User: How can a nanobody grip a surface that mixes greasy side chains, exposed backbone and many charges? This site, on a PF08818 domain protein from Leptospira, has a loop bearing isoleucines and a tryptophan beside helices and a strand dotted with acidic residues and arginines.

Target sequence: MLLYALVPTLPRIDWETPIDSGIEDYIKRSSEIRKSRMQELLDFMRTEFPDLRESLKYKMPTFERNGKSISFANQKNYLSIYFPEESFVRAFRAKASGITSGKTCINLKDKDKVPMIYLKTLIKKALADKSKRN

Starting nanobody: EVQLVESGGGLVQPGGSLTLSCAASGFTFSNYAMAWYRQAPGKKRELVAGVDTEGDTHYMDSVKGRFTISRDNAKNSVYLQMNSLRAEDTAVYYCAAIYVTYYGQRYAYWGQGTLVTVSS

Model: It has to cover the nonpolar patches while finding partners for the polar groups it takes out of water. All structures and binding effects here are computed, not measured. Numbering runs sequentially along each chain, with no antibody scheme. Each design changes the current lead, initially the starting nanobody.

User: What do T28Y, H58Y and Y107S do together?

Model: Predicted binding is much stronger, and this becomes the current lead. In CDR3, Tyr107 lies against target Asp20, Ile23 and Glu24, whereas the small Ser107 hydrogen-bonds to target Glu24 and Arg46. Its neighbour Ala108 gains a backbone hydrogen bond to target Ser21. Binder Tyr28 and Tyr58 retain contact with target Asp43 and Trp15, respectively. Serine plausibly suits this charged spot, but no change is isolated.

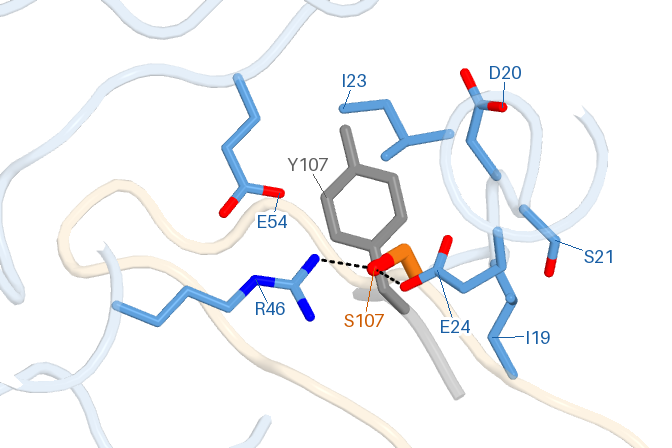
Y107S near target Asp20, Glu24 and Arg46, with the old side chain gray, the new one orange and target residues blue. Dashes in these pictures mark polar contacts in a single prediction; the text goes by what most predictions agree on, which may be fewer bonds.

User: And A108S with Y109R?

Model: Predicted affinity is far lower. In the current lead, these CDR3 positions touch target Ile19, Ser21, Glu24, Lys28 and Gln39. The variant has no reliable bound arrangement, so contacts cannot explain the loss.

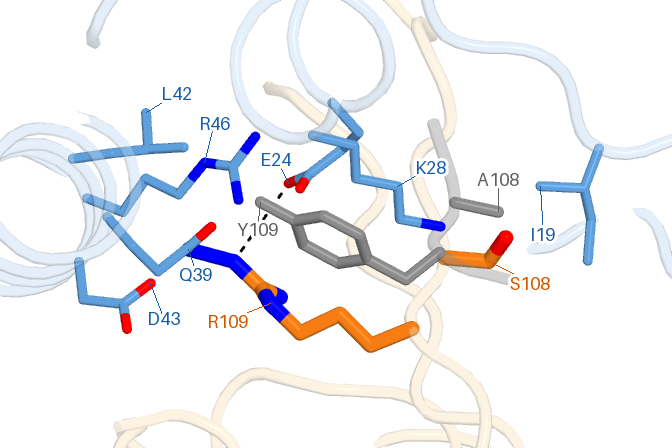
A108S and Y109R near target Ile19, Glu24, Lys28 and Gln39.

User: What about G26H and R106K?

Model: The pair is predicted to strengthen binding, and both carry forward. Binder Arg106 already hydrogen-bonds to the backbone of target Asp14, Trp15 and Thr17. Lys106 keeps those bonds, adds one to the target's Thr17 side chain and touches its Ile13. The compact ammonium group may fit this loop better. Binder position 26 only grazes target Gln39 either way.

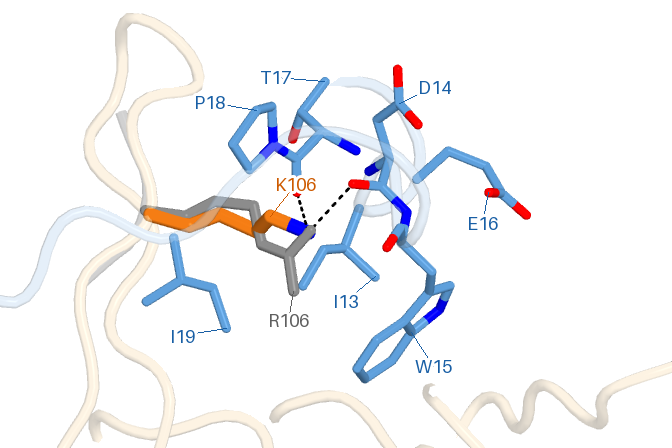
R106K beside the target loop from Ile13 to Ile19.

User: How do S107A and Y109N fare?

Model: This is expected to be a much weaker binder. Without a hydroxyl, binder Ala107 loses the hydrogen bonds to target Glu24 and Arg46. The short Asn109 scarcely reaches target Glu24 and Gln39, which tyrosine covers. Either loss could matter.

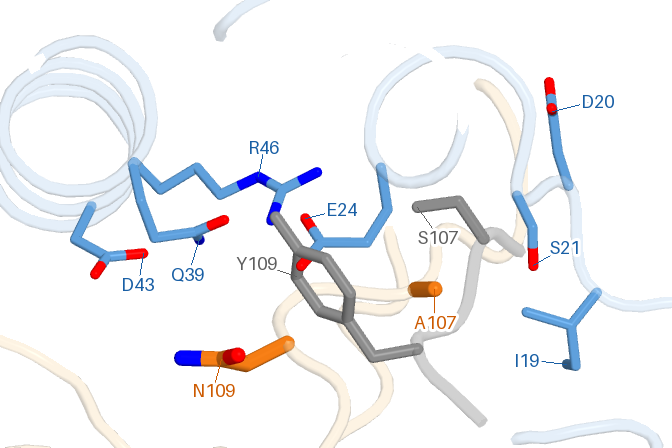
S107A and Y109N among target Asp20, Glu24, Gln39 and Arg46.

User: Suppose the changes are M34R, G104L and Y109D?

Model: They are predicted to destabilize the complex greatly, and no dependable pose emerges. Binder Met34 and Gly104 have little target contact to lose. Asp109 would put a negative charge near target Glu24, while Arg34 might disturb the nanobody's core, but both explanations are inferences.

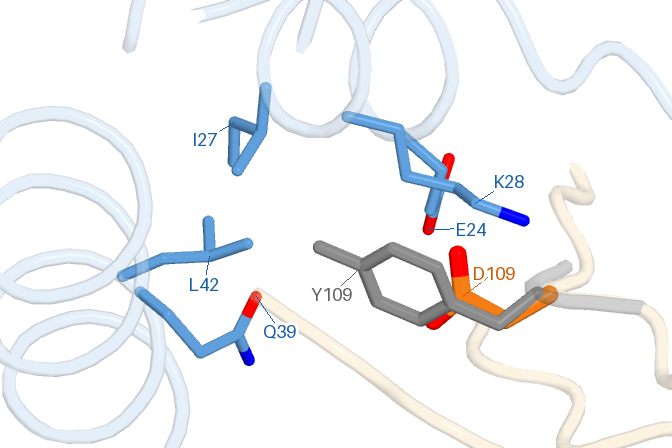
Y109D overlaid on the earlier design's pose, near target Glu24, Lys28 and Gln39.

User: What happens with Y99L, G104S and S107F?

Model: Predicted binding is weaker. Within CDR3, Leu99 keeps tyrosine's contact with target Arg46 but loses target Glu54. Phe107 trades serine's hydrogen bonds for packing against target Asp20, Arg46 and Glu54, probably a poor exchange among charged groups. Binder Ser104 merely brushes target Pro11.

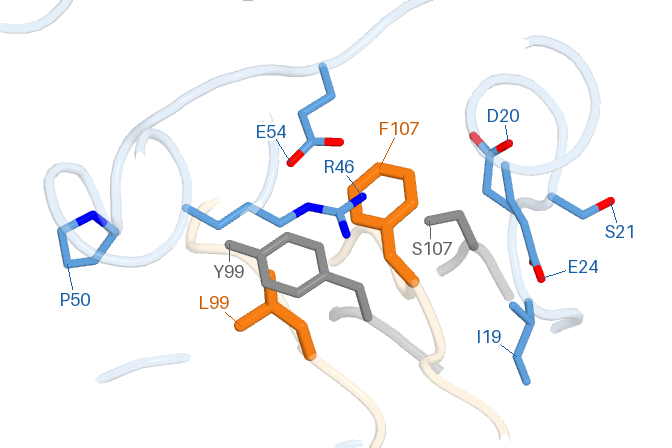
S107F and Y99L near target Asp20, Glu24, Arg46 and Glu54.

User: And N31T with Y109K?

Model: Predicted affinity is about the same, so the current lead stays. In CDR1, Thr31 loses asparagine's hydrogen bond to target Thr47. Binder Lys109 preserves the hydrogen bond to target Gln39 and forms a salt bridge with target Glu24, although binder Ser107 loses its bond to that glutamate. Gains and losses may cancel, and a ring at 109 seems dispensable.

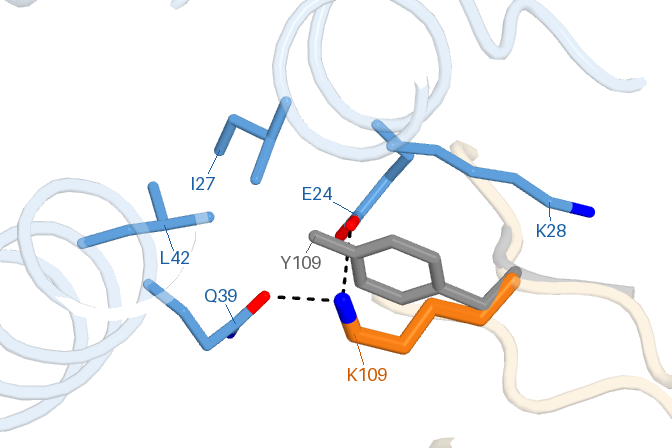
Y109K beside target Glu24, Lys28 and Gln39.

User: What follows from H26Y and Y103K?

Model: They are predicted to weaken binding sharply. In CDR3, Tyr103 rests against target Arg53 and hydrogen-bonds to the backbone of target Asp51. Lysine gives up both and sets a positive charge beside that arginine, suggesting repulsion. Binder position 26 remains marginal to the interface.

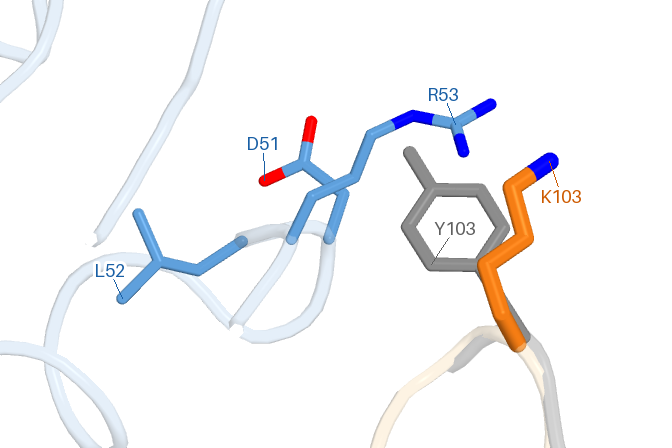
Y103K beside target Asp51, Leu52 and Arg53.

User: How about Y32Q and A108H?

Model: Predicted binding is much weaker, with no trustworthy placement on the target. In the current lead, CDR1's Tyr32 hydrogen-bonds to target Gln39 and Arg46, and Ala108 nestles against target Ile19. Glutamine may fall short of those partners, or histidine may be too bulky.

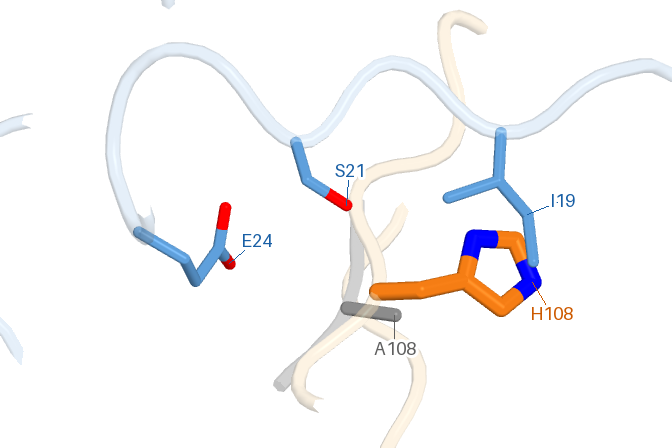
A108H overlaid on the earlier design's pose, near target Ile19, Ser21 and Glu24.

User: What if N31T is paired with K106Y?

Model: Predicted affinity is much lower. Binder Tyr106 only skims target Ile19 and Asp20, losing lysine's network of hydrogen bonds to the loop. Binder Thr31 again lacks the bond to target Thr47. Since N31T also appears in a design with roughly unchanged predicted affinity, losing the lysine is the likelier cause.

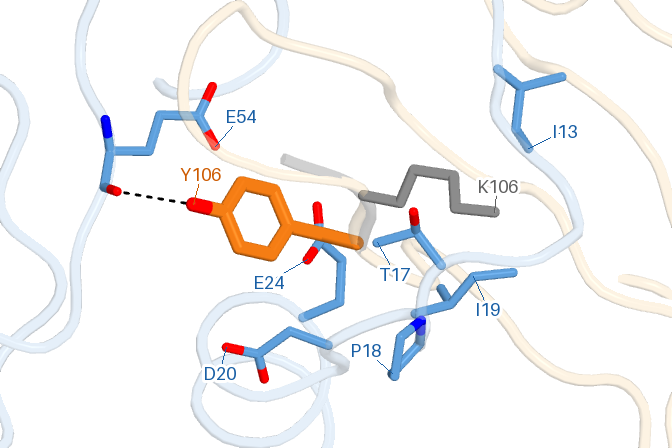
K106Y near target Ile13, Thr17, Ile19 and Asp20.

User: And Y28K with Y99W?

Model: That design is expected to be a far weaker binder. Binder Lys28 loses contact with target Asp43, including the backbone hydrogen bond, so an opposite charge nearby does not guarantee a salt bridge. Binder Trp99, like leucine, touches target Arg46 but misses target Glu54.

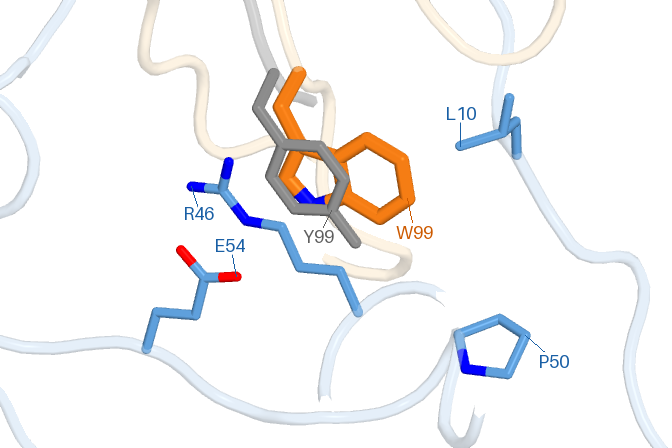
Y99W among target Leu10, Arg46, Pro50 and Glu54.

User: What comes of T101Y, Y102H and A108L?

Model: The trio is predicted to weaken binding greatly. In the current lead's CDR3, Thr101 touches target Glu54, Tyr102 lies against target Leu10 and Asp51, and Ala108 meets target Ile19 and Ser21. The variant's pose is too uncertain to show what replaces these contacts. The same happens with serine and histidine at 108, hinting at limited room there, though each comes with other changes.

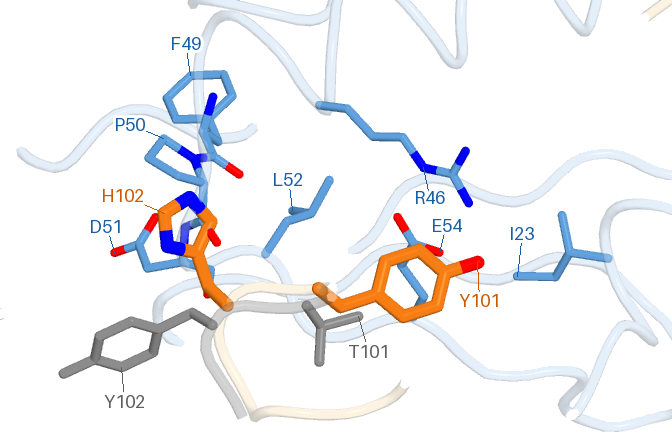
T101Y and Y102H overlaid on the earlier design's pose, near target Arg46, Asp51 and Glu54.

User: And Y32N with I98W?

Model: Predicted affinity is far lower, and the nanobody cannot be placed reliably. Binder Asn32 is probably too short to reproduce tyrosine's hydrogen bonds to target Gln39 and Arg46. At the base of CDR3, Ile98 sits against target Ile19, where tryptophan might crowd the interface. Without a pose, neither explanation can be confirmed.

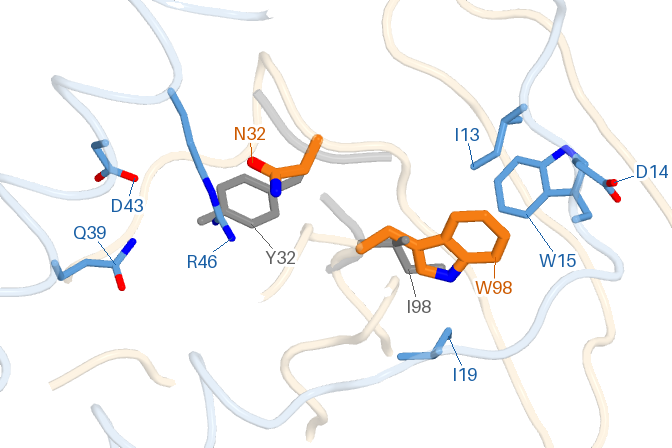
I98W and Y32N overlaid on the earlier design's pose, near target Ile13, Ile19, Gln39 and Arg46.

User: What do the reversions Y28T and K106R do?

Model: Together they are predicted to destabilize the complex substantially. Binder Thr28 keeps the backbone bond to target Asp43 and adds a side-chain bond. Binder Arg106 still bonds to target Asp14 and Asp20, but loses lysine's bonds to target Trp15 and Thr17. Its broad guanidinium group may match the loop less well.

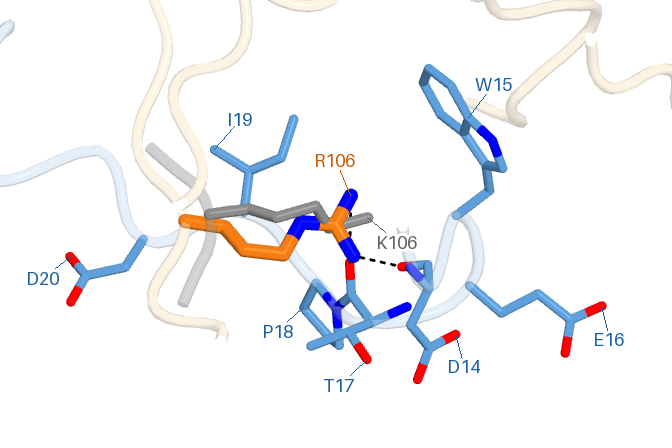
K106R beside the target loop from Asp14 to Asp20.

User: How do F27G and Y99F compare with the current lead?

Model: Predicted binding is weaker. Binder Gly27 removes a ring that touches target Gln39, and neighbouring CDR1 bonds to target Asp43 and Thr47 disappear, perhaps because glycine loosens the loop. Binder Phe99 lacks only tyrosine's hydroxyl, yet it too loses target Glu54.

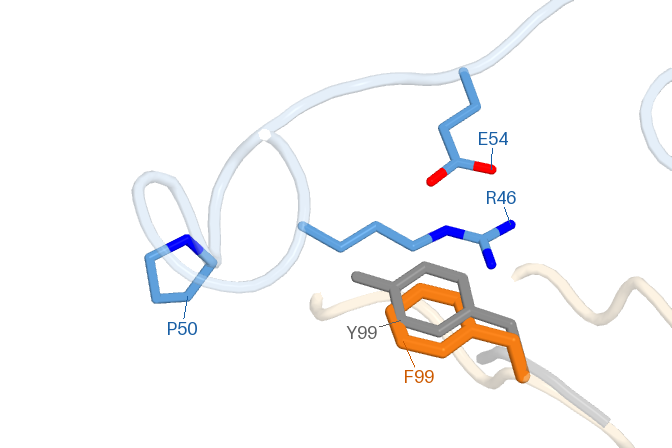
Y99F near target Arg46, Pro50 and Glu54.

User: What about Y28T with Y102R?

Model: Predicted affinity is higher, making this the current lead. Binder Thr28 hydrogen-bonds to target Asp43 through both backbone and side chain. In CDR3, Arg102 gives up tyrosine's contact with target Leu10 but stays against target Asp51, where its positive charge may help, though no salt bridge appears. Neither change earns sole credit, but the result points to K106R as the liability in the paired reversion.

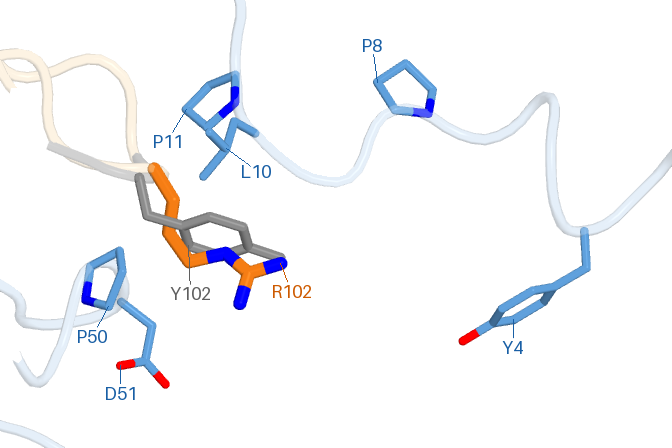
Y102R near target Leu10, Pro11 and Asp51.

User: And N31T, G50L and V51A?

Model: These are predicted to weaken binding. In CDR2, Leu50 packs against target Trp15, which glycine hardly reaches, while Ala51 has no lasting target contact. However, binder Thr31 loses the bond to target Thr47, binder Asp56 its salt bridge to target Arg12, and binder Lys106 its packing with target Ile13 and Ile19. The added bulk may displace the target loop.

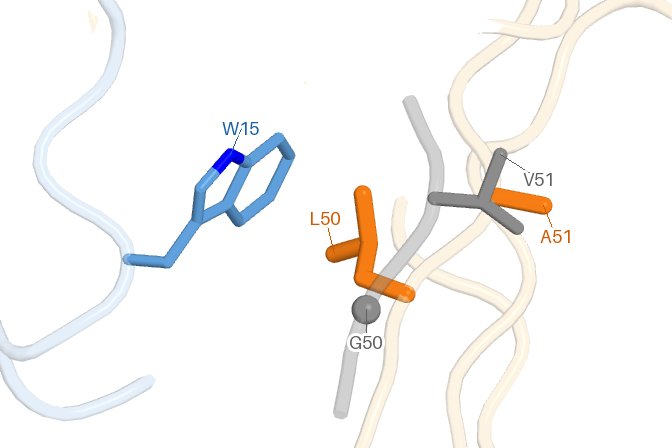
G50L and V51A beside target Trp15.

User: How do Q105H and K106L fare?

Model: This design is expected to be a much weaker binder, with no convincing bound structure. In the current lead, binder Gln105 hydrogen-bonds to the backbone of target Glu54, while Lys106 engages the target loop from Ile13 to Asp20. Leucine's side chain cannot donate hydrogen bonds, which may explain the loss, though His105 could contribute.

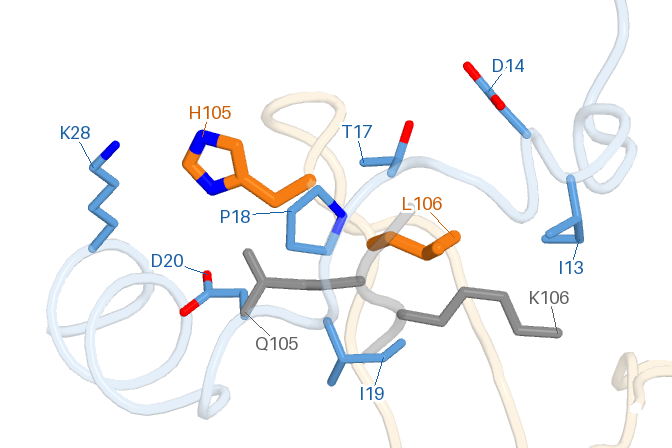
K106L and Q105H near target Ile13, Asp14, Thr17 and Ile19.

User: Which design comes out best overall?

Model: The one produced by Y28T and Y102R, whose predicted binding is far stronger than the starting nanobody's and whose interface is modelled with confidence. It carries G26H, H58Y, Y102R, R106K and Y107S, with position 28 back to threonine.

Final nanobody: EVQLVESGGGLVQPGGSLTLSCAASHFTFSNYAMAWYRQAPGKKRELVAGVDTEGDTYYMDSVKGRFTISRDNAKNSVYLQMNSLRAEDTAVYYCAAIYVTRYGQKSAYWGQGTLVTVSS

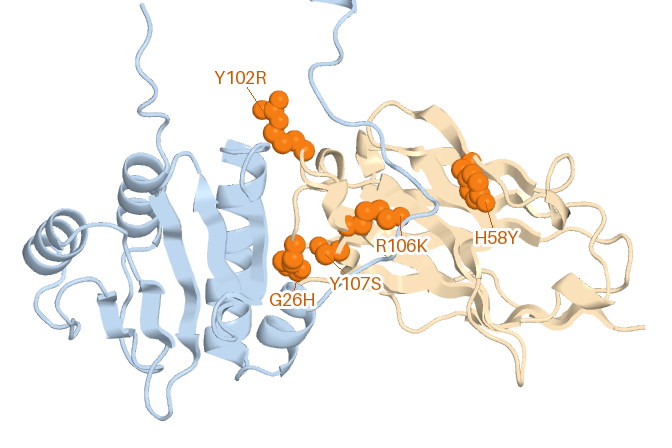
The final complex, with the target pale blue, the binder pale orange and side chains that differ from the start as orange spheres.

User: So what does this target want from a binder?

Model: The predictions favor an interface carried largely by CDR3, although every design combines changes, so single-position preferences are inferences. The clearest is binder Lys106, whose slender chain lies against the target's isoleucines while its tip bonds to exposed loop backbone. Beside it, they favor a small hydroxyl at 107 for target Glu24 and Arg46, alanine at 108 against target Ile19, and tyrosine or lysine at 109 to reach target Glu24. Binder Tyr99 spans target Arg46 and Glu54, Tyr103 covers target Arg53, and arginine at 102 appears to suit target Asp51.

In CDR1, Thr28, Asn31 and Tyr32 supply hydrogen bonds to target Asp43, Thr47 and Arg46, respectively. Binder Leu47 and Tyr58 cover target Trp15, while binder Tyr37, Ile98 and Trp110 surround target Ile19.

The predictions disfavor designs that replace binder Lys106, Ser107 or Tyr99, shorten Tyr32, or add bulk at 50, 98 or 108. They also disfavor those with arginine, asparagine or aspartate at 109, or with a positive charge at 103 facing target Arg53.